The target is the antitermination protein NusG from Flavobacteriaceae.

Target sequence: MNWYVVYTKPKWEKKVAEQLIQKGIECYCPLVTQVRQWSDRKKKVEVPLFNSYVFVRLAENDRNLVFQSSGVVRYLFWLGKPAIVRDEEINTIKKWLAVPDKYEISVASLQVGDKVVLESGPFKSQEAVVQEVNRNNCILVLESMGCVLKMKKI

Starting nanobody, numbered sequentially along the chain: QGQLVESGGGLVQPGGSLRLSCADAGDSFSSYAMAWYRQAPGKERELVARISTDGDTGYADFVKGRFTISRDNAKSTLYLQMNSLKPEDTAMYYCARLEERKNGNSLIYWGQGTRVTVSA

A model of the two together, with the target as the first chain:
């Protein structure tokens, strides 16, 4: 069982996830709360952390099942194969999003400096989730997705 | 307790068979995909088999044709027929109901589990 990343048609994330769940596929669509300004008040809305992505947990022999959903475009690829996201990386995203009022979370492209932080993080090697741990900022490196999550204390 | 009640576990010799059952006391069984998971001591819970709302099935690689998942929507019951059992199949077996949340995330509801022991 591995986590894979399904790229969907724009704004199809929830519909694809619903169709795949009905097929018995565990899905995760991480959401963040945005505060949008209205004329006399602020409104909270929930938006995908990663536009057009749905995380799916599949046995390797079920990978083609996702294409039965018409909203699926492709898998995200890493090194010529469907990208695999580690369970610990998914669990860290869930943990970070469980405390939304204390932290601002954003997605950024993976940079060379981020790999140096990887080697010094609290987790090891190929199964490790690497975090830059300080009082105000943490980084989760999602190498197979070519990005990082940045968590900034508010 | 939970709405999912497993039964049919027990002690068998290698090469033996068991049939697990999972009764869903809720009134929406046919609306959910269902699965069997297992957990051996000191190991993480792993998927054994899944069945869609429409009856399509999938199996973990280690099953290798030995197990068959099925559902009876009229009886709100999920089954796992296990044949040619091996010592490595020894685990707690859990029924799981996959629920969709409005935000596109899955939620798994677990049964209490039924123990399967395969020993020489």
């Amino acid at each position: 069982m591995n986590w894979y990343v399904v790229y969907t048609k724009p704004k199809w994330e929830k519909k694809v996830a619903e169709q795949l769940i009905q097929k018995g596929i565990e899905c995760y669509c991480p959401l963040v709360t945005q505060v949008r300004q209205w004329s006399d008040r602020k409104k909270k809305v929930e938006v995908p952390l990663f536009n057009s992505y749905v995380f799916v947990r599949l046995a390797e022999n079920d990978r083609n099942l996702v294409f039965q959903s018409s909203g699926v475009v492709r898998y995200l690829f890493w090194l010529g194969k469907p990208a695999i996201v580690r369970d610990e990386e998914i669990n860290t995203i869930k943990k970070w999003l469980a405390v939304p009022d204390k932290y601002e979370i954003s997605v950024a492209s993976l940079q060379v400096g981020d790999k140096v932080v990887l080697e010094s993080g609290p987790f090891k090697s190929q199964e490790a989730v690497v975090q830059e741990v300080n009082r105000n900022n943490c980084i989760l490196v999602l190498e197979s997705m070519g990005c990082v999550l940045k968590m900034k204390k508010i | 307790q939970g709405q999912l009640v497993e039964s049919g576990g027990g002690l068998v010799q290698p090469g033996g068979s068991l049939r697990l059952s999972c009764a869903d006391a809720g009134d929406s069984f046919s609306s959910y995909a269902m699965a069997w998971y297992r957990q051996a001591p000191g190991k993480e819970r792993e998927l054994v088999a899944r069945i869609s709302t429409d009856g399509d099935t999938g199996y973990a690689d280690f099953v290798k044709g030995r197990f068959t998942i099925s559902r009876d929507n009229a009886k709100s019951t999920l089954y796992l027929q296990m044949n040619s059992l091996k010592p490595e199949d020894t685990a707690m077996y859990y029924c799981a109901r996959l629920e969709e949340r409005k935000n596109g995330n899955s939620l798994i509801y677990w049964g209490q589990g039924t123990r399967v022991t395969v020993s020489a």

All structures and binding effects here are computational predictions, with no experimental measurements behind them.

## Variant 1: Ser52Gly and Asn105Asp

What Ser52Gly with Asn105Asp produces is much weaker predicted binding. In the starting parent, Ser52 in CDR2 rests against target Lys23, while Asn105 in CDR3 lies on target Tyr28 and Cys29 and hydrogen-bonds to the Cys29 backbone. The variant cannot be placed reliably on the target, so its contacts offer no explanation. The parent stays.

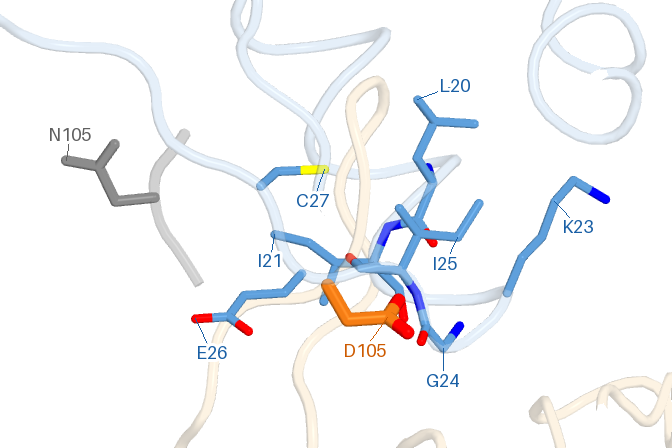
Asn105Asp laid onto the parent's pose, with the old side chain gray, the new one orange and target residues, including Ile21, Glu26 and Cys27, blue. Each close-up shows one of several predicted models, with close polar atoms joined by dashes; only those that persist from model to model count as bonds in the text.

## Variant 2: Leu98Phe and Gly104Glu

Binding under Leu98Phe and Gly104Glu, both in CDR3, is predicted to be impaired. Phe98 keeps leucine's contacts with target Gly24 and Ile25 and adds Glu26. Glu104, like the glycine, only grazes the target, but binder Asn103 leaves target Leu31 and binder Tyr59 loses its hydrogen bond to target Asn61. Either larger side chain could be shifting the fit, and neither is kept.

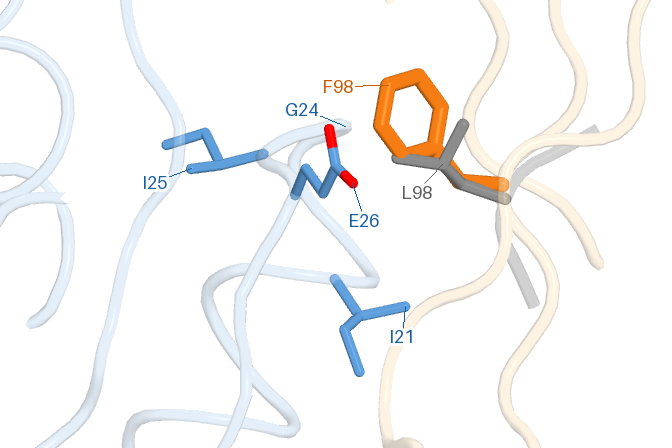
Leu98Phe beside target Ile21, Gly24, Ile25 and Glu26.

## Variant 3: Ser31Lys and Ser52Gly

Think of Ser31Lys with Ser52Gly as a predicted upgrade to binding. Position 31 in CDR1 makes no lasting target contact before or after. Gly52 gives up serine's packing against target Lys23, and binder Asp54 gains a salt bridge to that lysine. Glycine may let CDR2 settle into this pairing, though its effect is not isolated, and it evidently could not rescue variant 1. This becomes the parent.

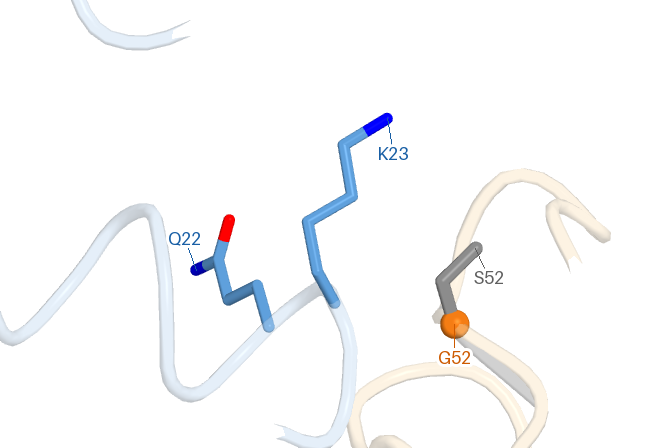
Ser52Gly beside target Gln22 and Lys23.

## Variant 4: Thr53Asn and Leu98Ser

For the Thr53Asn and Leu98Ser variant, predicted affinity declines sharply. Position 53 in CDR2 keeps its backbone hydrogen bond with target Gln22. Leu98 had covered target Gly24 and Ile25, whereas the small, polar serine hardly reaches the surface. Lost hydrophobic packing is the likelier cause, and the parent stands.

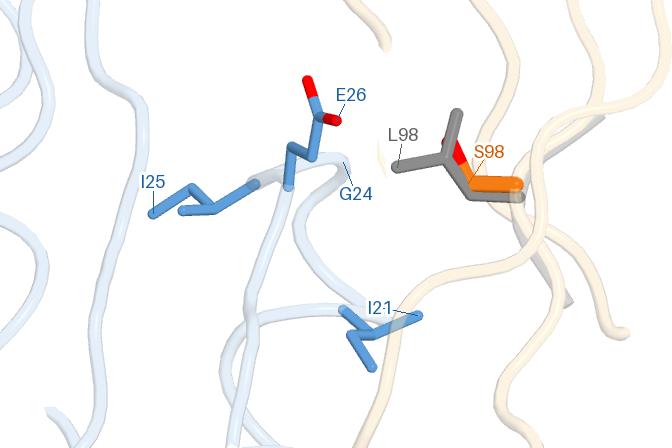
Leu98Ser with target Ile21, Gly24, Ile25 and Glu26.

## Variant 5: Thr53Val and Glu100Leu

Thr53Val with Glu100Leu leaves predicted binding essentially unaltered. Val53 keeps the backbone bond to target Gln22 and packs against it. In CDR3, Leu100 removes a negative charge near target Glu18 and lies along Ala17, Glu18 and Ile21. That looks favorable, but other contacts are traded: binder Gly104 gains a backbone bond to target Cys29 as binder Asn105 loses its own bond there, and binder Asn103 leaves target Leu31. The changes may cancel, and the parent is retained.

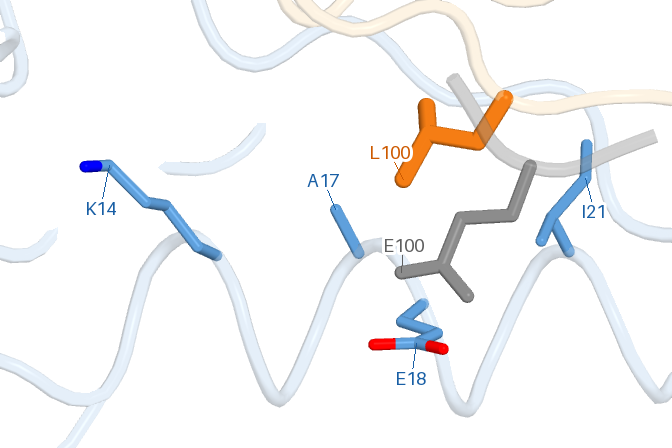
Glu100Leu with target Lys14, Ala17, Glu18 and Ile21.

## Variant 6: Lys102Arg and Ser106Thr

With Lys102Arg and Ser106Thr in CDR3, modelled binding is severely impaired. Lys102 has no stable target contact. Ser106, however, sits against target Ile21 and Glu26 and bonds to the Cys27 backbone through both its backbone and its hydroxyl. Threonine's extra methyl may not fit there, though the variant has no dependable pose to confirm this. Both substitutions are dropped.

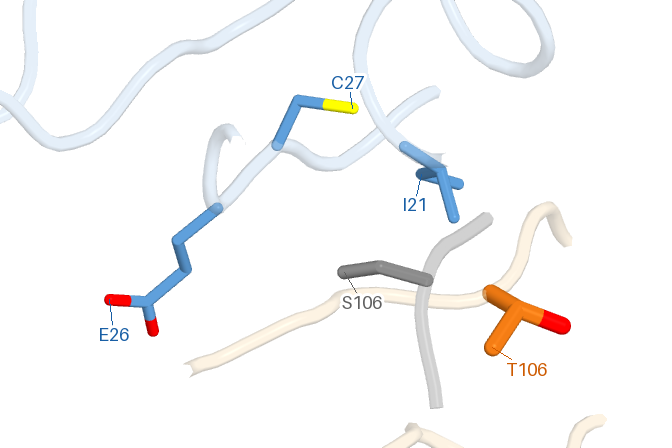
Ser106Thr with target Ile21, Glu26 and Cys27.

## Variant 7: Gly58Asn and Ile108Phe

Gly58Asn with Ile108Phe counts as an upgrade to predicted binding. In CDR2, Gly58 only brushes target Asp62, while asparagine reaches Leu65. In CDR3, Phe108 lies on target Glu26 as isoleucine did, presumably offering a broader face. Binder Leu98 adds contacts with target Ile21 and Glu26, and binder Arg50 moves its hydrogen bond from the backbone of target Lys23 to Gly24. These gains apparently outweigh lost contacts with target Met1 and Asn61. Both substitutions enter the parent.

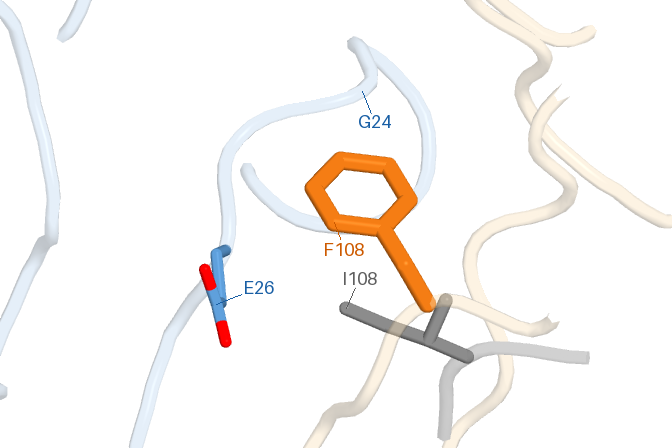
Ile108Phe beside target Gly24 and Glu26.

## Variant 8: Gly104Ser and Ser106Arg

For Gly104Ser with Ser106Arg, computed affinity falls steeply. In the parent, Gly104 and Ser106 pair backbone to backbone with target Cys29 and Cys27, respectively. Arginine removes the bonding hydroxyl at 106 and probably crowds this close pairing, but no reliable bound arrangement emerges to show it. The parent is unchanged.

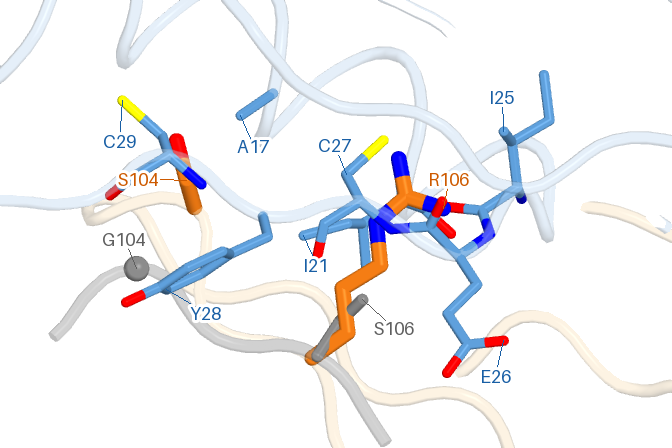
Ser106Arg and Gly104Ser laid onto the parent's pose, near target Ile21, Cys27, Tyr28 and Cys29.

## Variant 9: Glu100Tyr and Ser106Val

What Glu100Tyr with Ser106Val yields is weaker predicted binding. Tyr100 removes the like charge near target Glu18 and covers Ala17, Glu18 and Ile21. Val106 still touches target Ile21 and Cys27 but loses serine's hydrogen bonding, and binder Leu98 slips off target Ile25 and Glu26. The lost bonding plausibly costs more than tyrosine supplies, and neither substitution is kept.

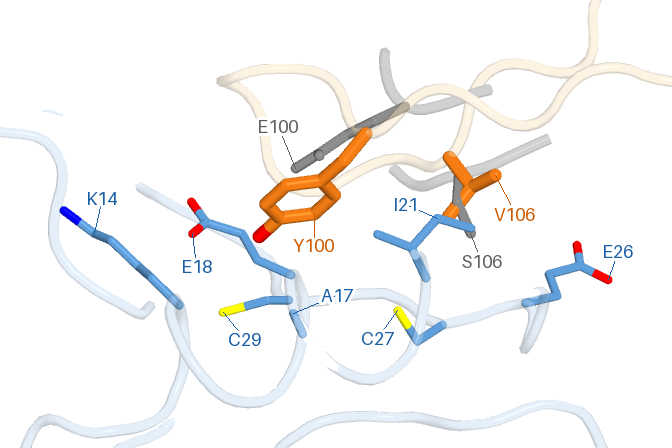
Ser106Val and Glu100Tyr with target residues including Ala17, Glu18, Ile21 and Cys27.

## Variant 10: Asp56Ser and Glu100Leu

Binding under Asp56Ser and Glu100Leu is predicted to improve. Ser56 in CDR2 gives up a salt bridge to target Lys23, although binder Asp54 still pairs with that lysine. Leu100 again replaces an acid near target Glu18 with nonpolar packing along the helix at Ala17, Glu18 and Ile21. Leucine is the tempting explanation, but it brought no net gain in variant 5, so the partner substitution or the newer parent may matter. Both are carried forward.

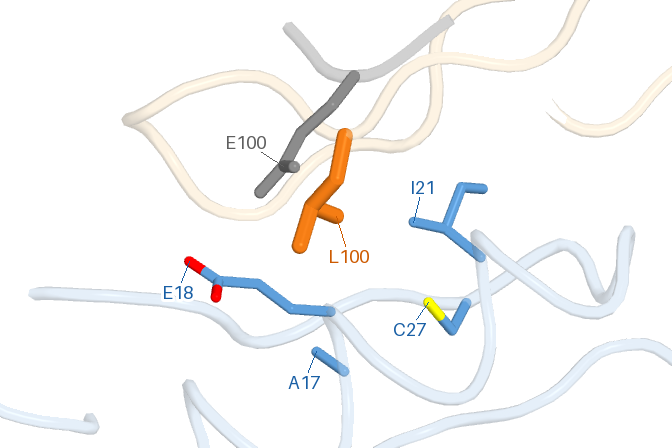
Glu100Leu beside target Ala17, Glu18, Ile21 and Cys27.

## Variant 11: Arg50Asn and Asn105Leu

Think of Arg50Asn with Asn105Leu as a major downgrade to predicted binding. Arg50 in CDR2 lies on target Gly24, bonds to its backbone and forms a salt bridge with Asp62. The shorter, neutral asparagine does none of this, and binder Asn58 also loses its hydrogen bond to target Asp62. Leu105 keeps the packing against target Tyr28 and Lys94, so suspicion falls mainly on position 50. The parent stays.

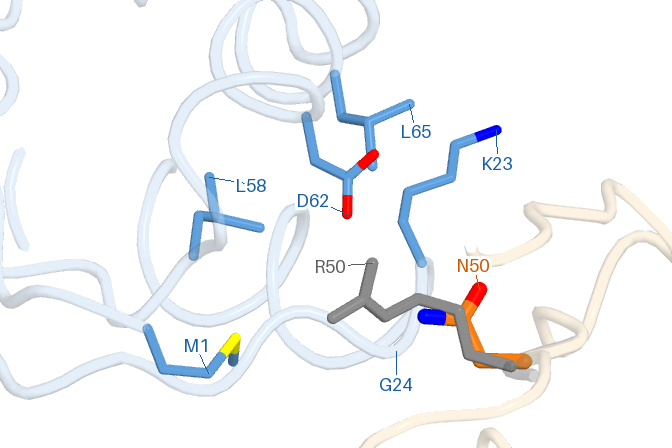
Arg50Asn with target residues including Lys23, Gly24, Asp62 and Leu65.

## Variant 12: Thr53Val and Asn105Asp

For the Thr53Val and Asn105Asp variant, predicted affinity holds steady. Valine reproduces threonine's contacts with target Gln22. Asp105 stays on target Tyr28 and Lys94 and adds a salt bridge to the lysine, perhaps offset by the cost of shedding water. Asp105 is thus tolerated here, and with Gly52 already present, the result of variant 1 remains unexplained. Neither substitution is adopted.

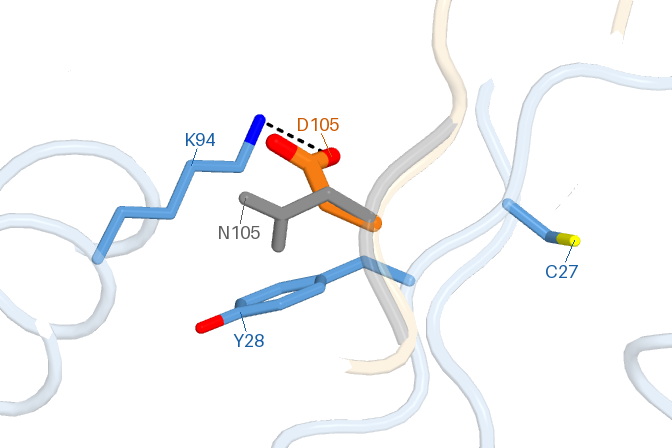
Asn105Asp beside target Cys27, Tyr28 and Lys94.

## Variant 13: Ala33Ile and Thr53Ile

Ala33Ile with Thr53Ile produces far weaker modelled binding. Ala33 in CDR1 and Thr53 both rest on target Gln22, so enlarging them together may overfill that space. This is tentative, since the variant's placement is uncertain. The parent is retained.

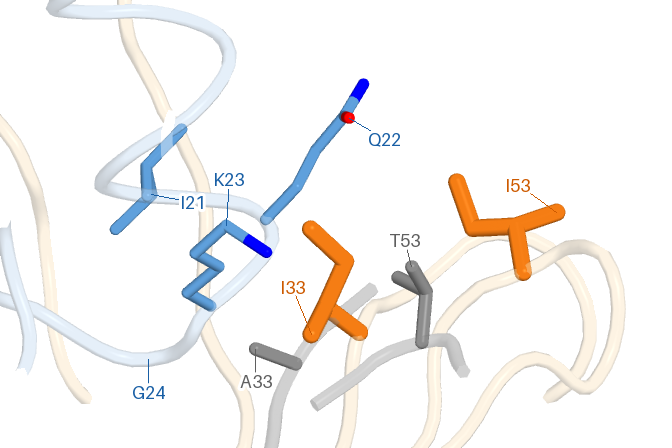
Ala33Ile and Thr53Ile with target Ile21, Gln22, Lys23 and Gly24.

## Variant 14: Leu98His and Lys102Tyr

Under Leu98His and Lys102Tyr, predicted binding is heavily impaired. His98 keeps leucine's contacts with target Ile21 and Gly24 and adds Ile25, while Tyr102, like lysine, only skims the target around Leu31. Binder Ser106 shifts from target Glu26 to Ile21. These contacts hardly explain so large a loss, though a polar ring may suit the nonpolar patch poorly. Both are discarded.

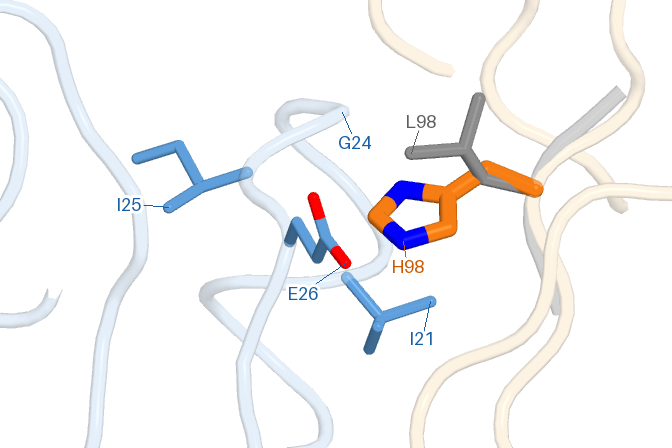
Leu98His with target Ile21, Gly24, Ile25 and Glu26.

## Variant 15: Leu98Arg and Asn103Arg

Leu98Arg with Asn103Arg amounts to a large predicted downgrade. Arg98 leaves target Gly24 and forms a salt bridge with Glu26, and Arg103 reaches target Pro100 where asparagine made only glancing contacts. Meanwhile, binder Ser106 loses its backbone pairing with target Cys27, and binder Leu100 leaves target Ala17. The long side chains seem to gain contacts by unseating CDR3. The parent stands.

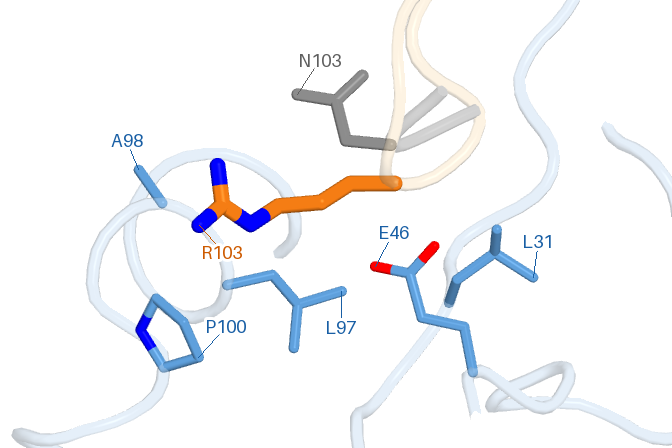
Asn103Arg with target Leu31, Glu46, Leu97, Ala98 and Pro100.

## Variant 16: Thr53Pro and Gly104Gln

For Thr53Pro with Gly104Gln, expected affinity drops sharply. Proline has no backbone NH, and the hydrogen bond from position 53 to target Gln22 disappears. Binder Ala33, Asp54 and Asn58 also lose their respective interactions with target Gln22, Lys23 and Asp62. Gln104 keeps the backbone bond to target Cys29 and adds packing plus a hydrogen bond to Glu18, so disruption around CDR2 looks the likelier cause. Neither is kept.

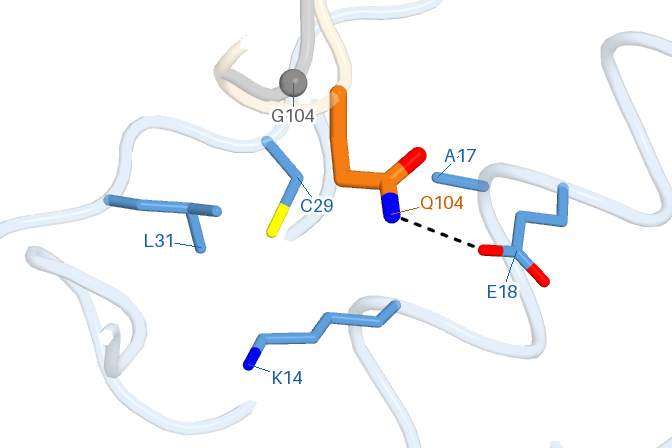
Gly104Gln with target Lys14, Ala17, Glu18, Cys29 and Leu31.

## Variant 17: Asn105Asp and Phe108Tyr

What Asn105Asp with Phe108Tyr gives is about the same predicted binding. Asp105 again adds a salt bridge to target Lys94 without evident benefit. Tyr108 rests on target Glu26 just as phenylalanine does, suggesting that its hydroxyl adds little. The parent remains.

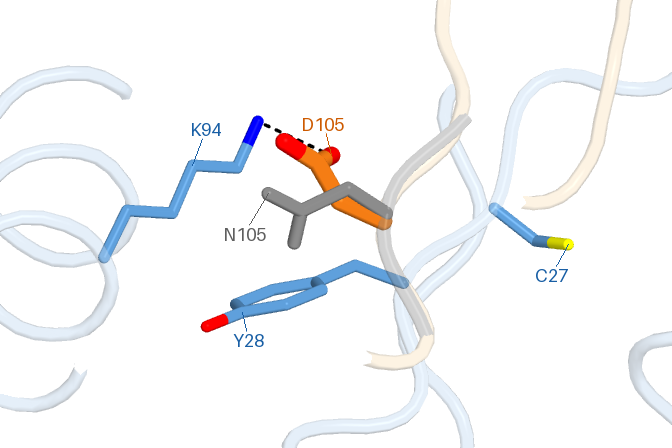
Asn105Asp with target Cys27, Tyr28 and Lys94.

## Variant 18: Thr53Val and Gly104Asn

Binding under Thr53Val and Gly104Asn is predicted to be impaired. Val53 preserves the contacts with target Gln22, and Asn104 keeps the backbone bond to target Cys29 while adding packing there and on Lys14. However, binder Leu100 comes off target Ala17 and Glu18, and binder Asn58 loses its bond to target Asp62. Since Val53 appears in neutral variants, the new side chain at 104 is the likelier problem. The parent is kept.

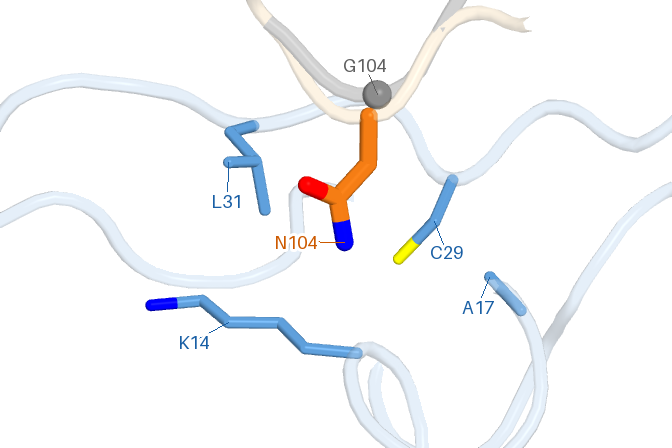
Gly104Asn with target Lys14, Ala17, Cys29 and Leu31.

## What this target wants

The best design is variant 10, which carries Ser31Lys, Ser52Gly, Asp56Ser, Gly58Asn, Glu100Leu and Ile108Phe. It has a confidently modelled interface and is predicted to bind far better than the start.

Final sequence: QGQLVESGGGLVQPGGSLRLSCADAGDSFSKYAMAWYRQAPGKERELVARIGTDGSTNYADFVKGRFTISRDNAKSTLYLQMNSLKPEDTAMYYCARLELRKNGNSLFYWGQGTRVTVSA

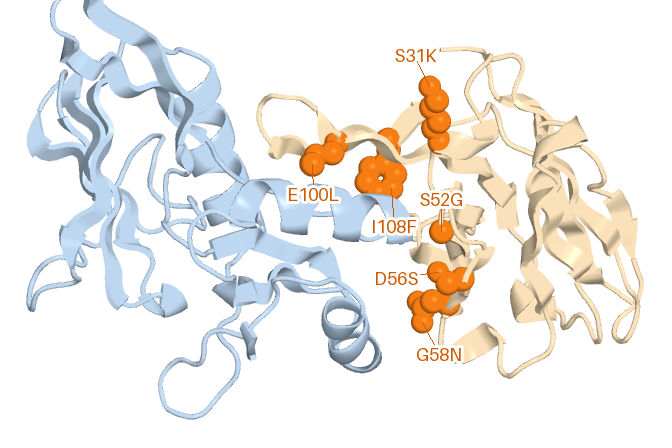
The final complex, with the target pale blue, the binder pale orange and side chains that differ from the start as orange spheres.

Substitutions always came in pairs, so preferences at single positions are inferences. In the binder's CDR3, the predictions favor Gly104 and Ser106, small residues that pair closely with the backbone of target Cys29 and Cys27. Around them they favor nonpolar cover: Leu98 over target Ile21 and Gly24, leucine at 100 beside target Glu18, and an aromatic ring at 108 over target Glu26. Binder position 105 accepts asparagine or aspartate in the final background.

In CDR2, the predictions favor Arg50 spanning target Gly24 and Asp62, Asn58 reaching target Asp62 and Leu65, and Asp54 paired with target Lys23, perhaps helped by binder Gly52. Threonine or valine at binder position 53 preserves the backbone bond to target Gln22.

On the binder, they disfavor proline at 53, added bulk at 33 and 53 together, polar or charged residues at 98, and replacing Arg50, Gly104 or Ser106. An extra salt bridge brings no predicted gain in several variants, so keeping the backbone pairing and the nonpolar packing around it comes first.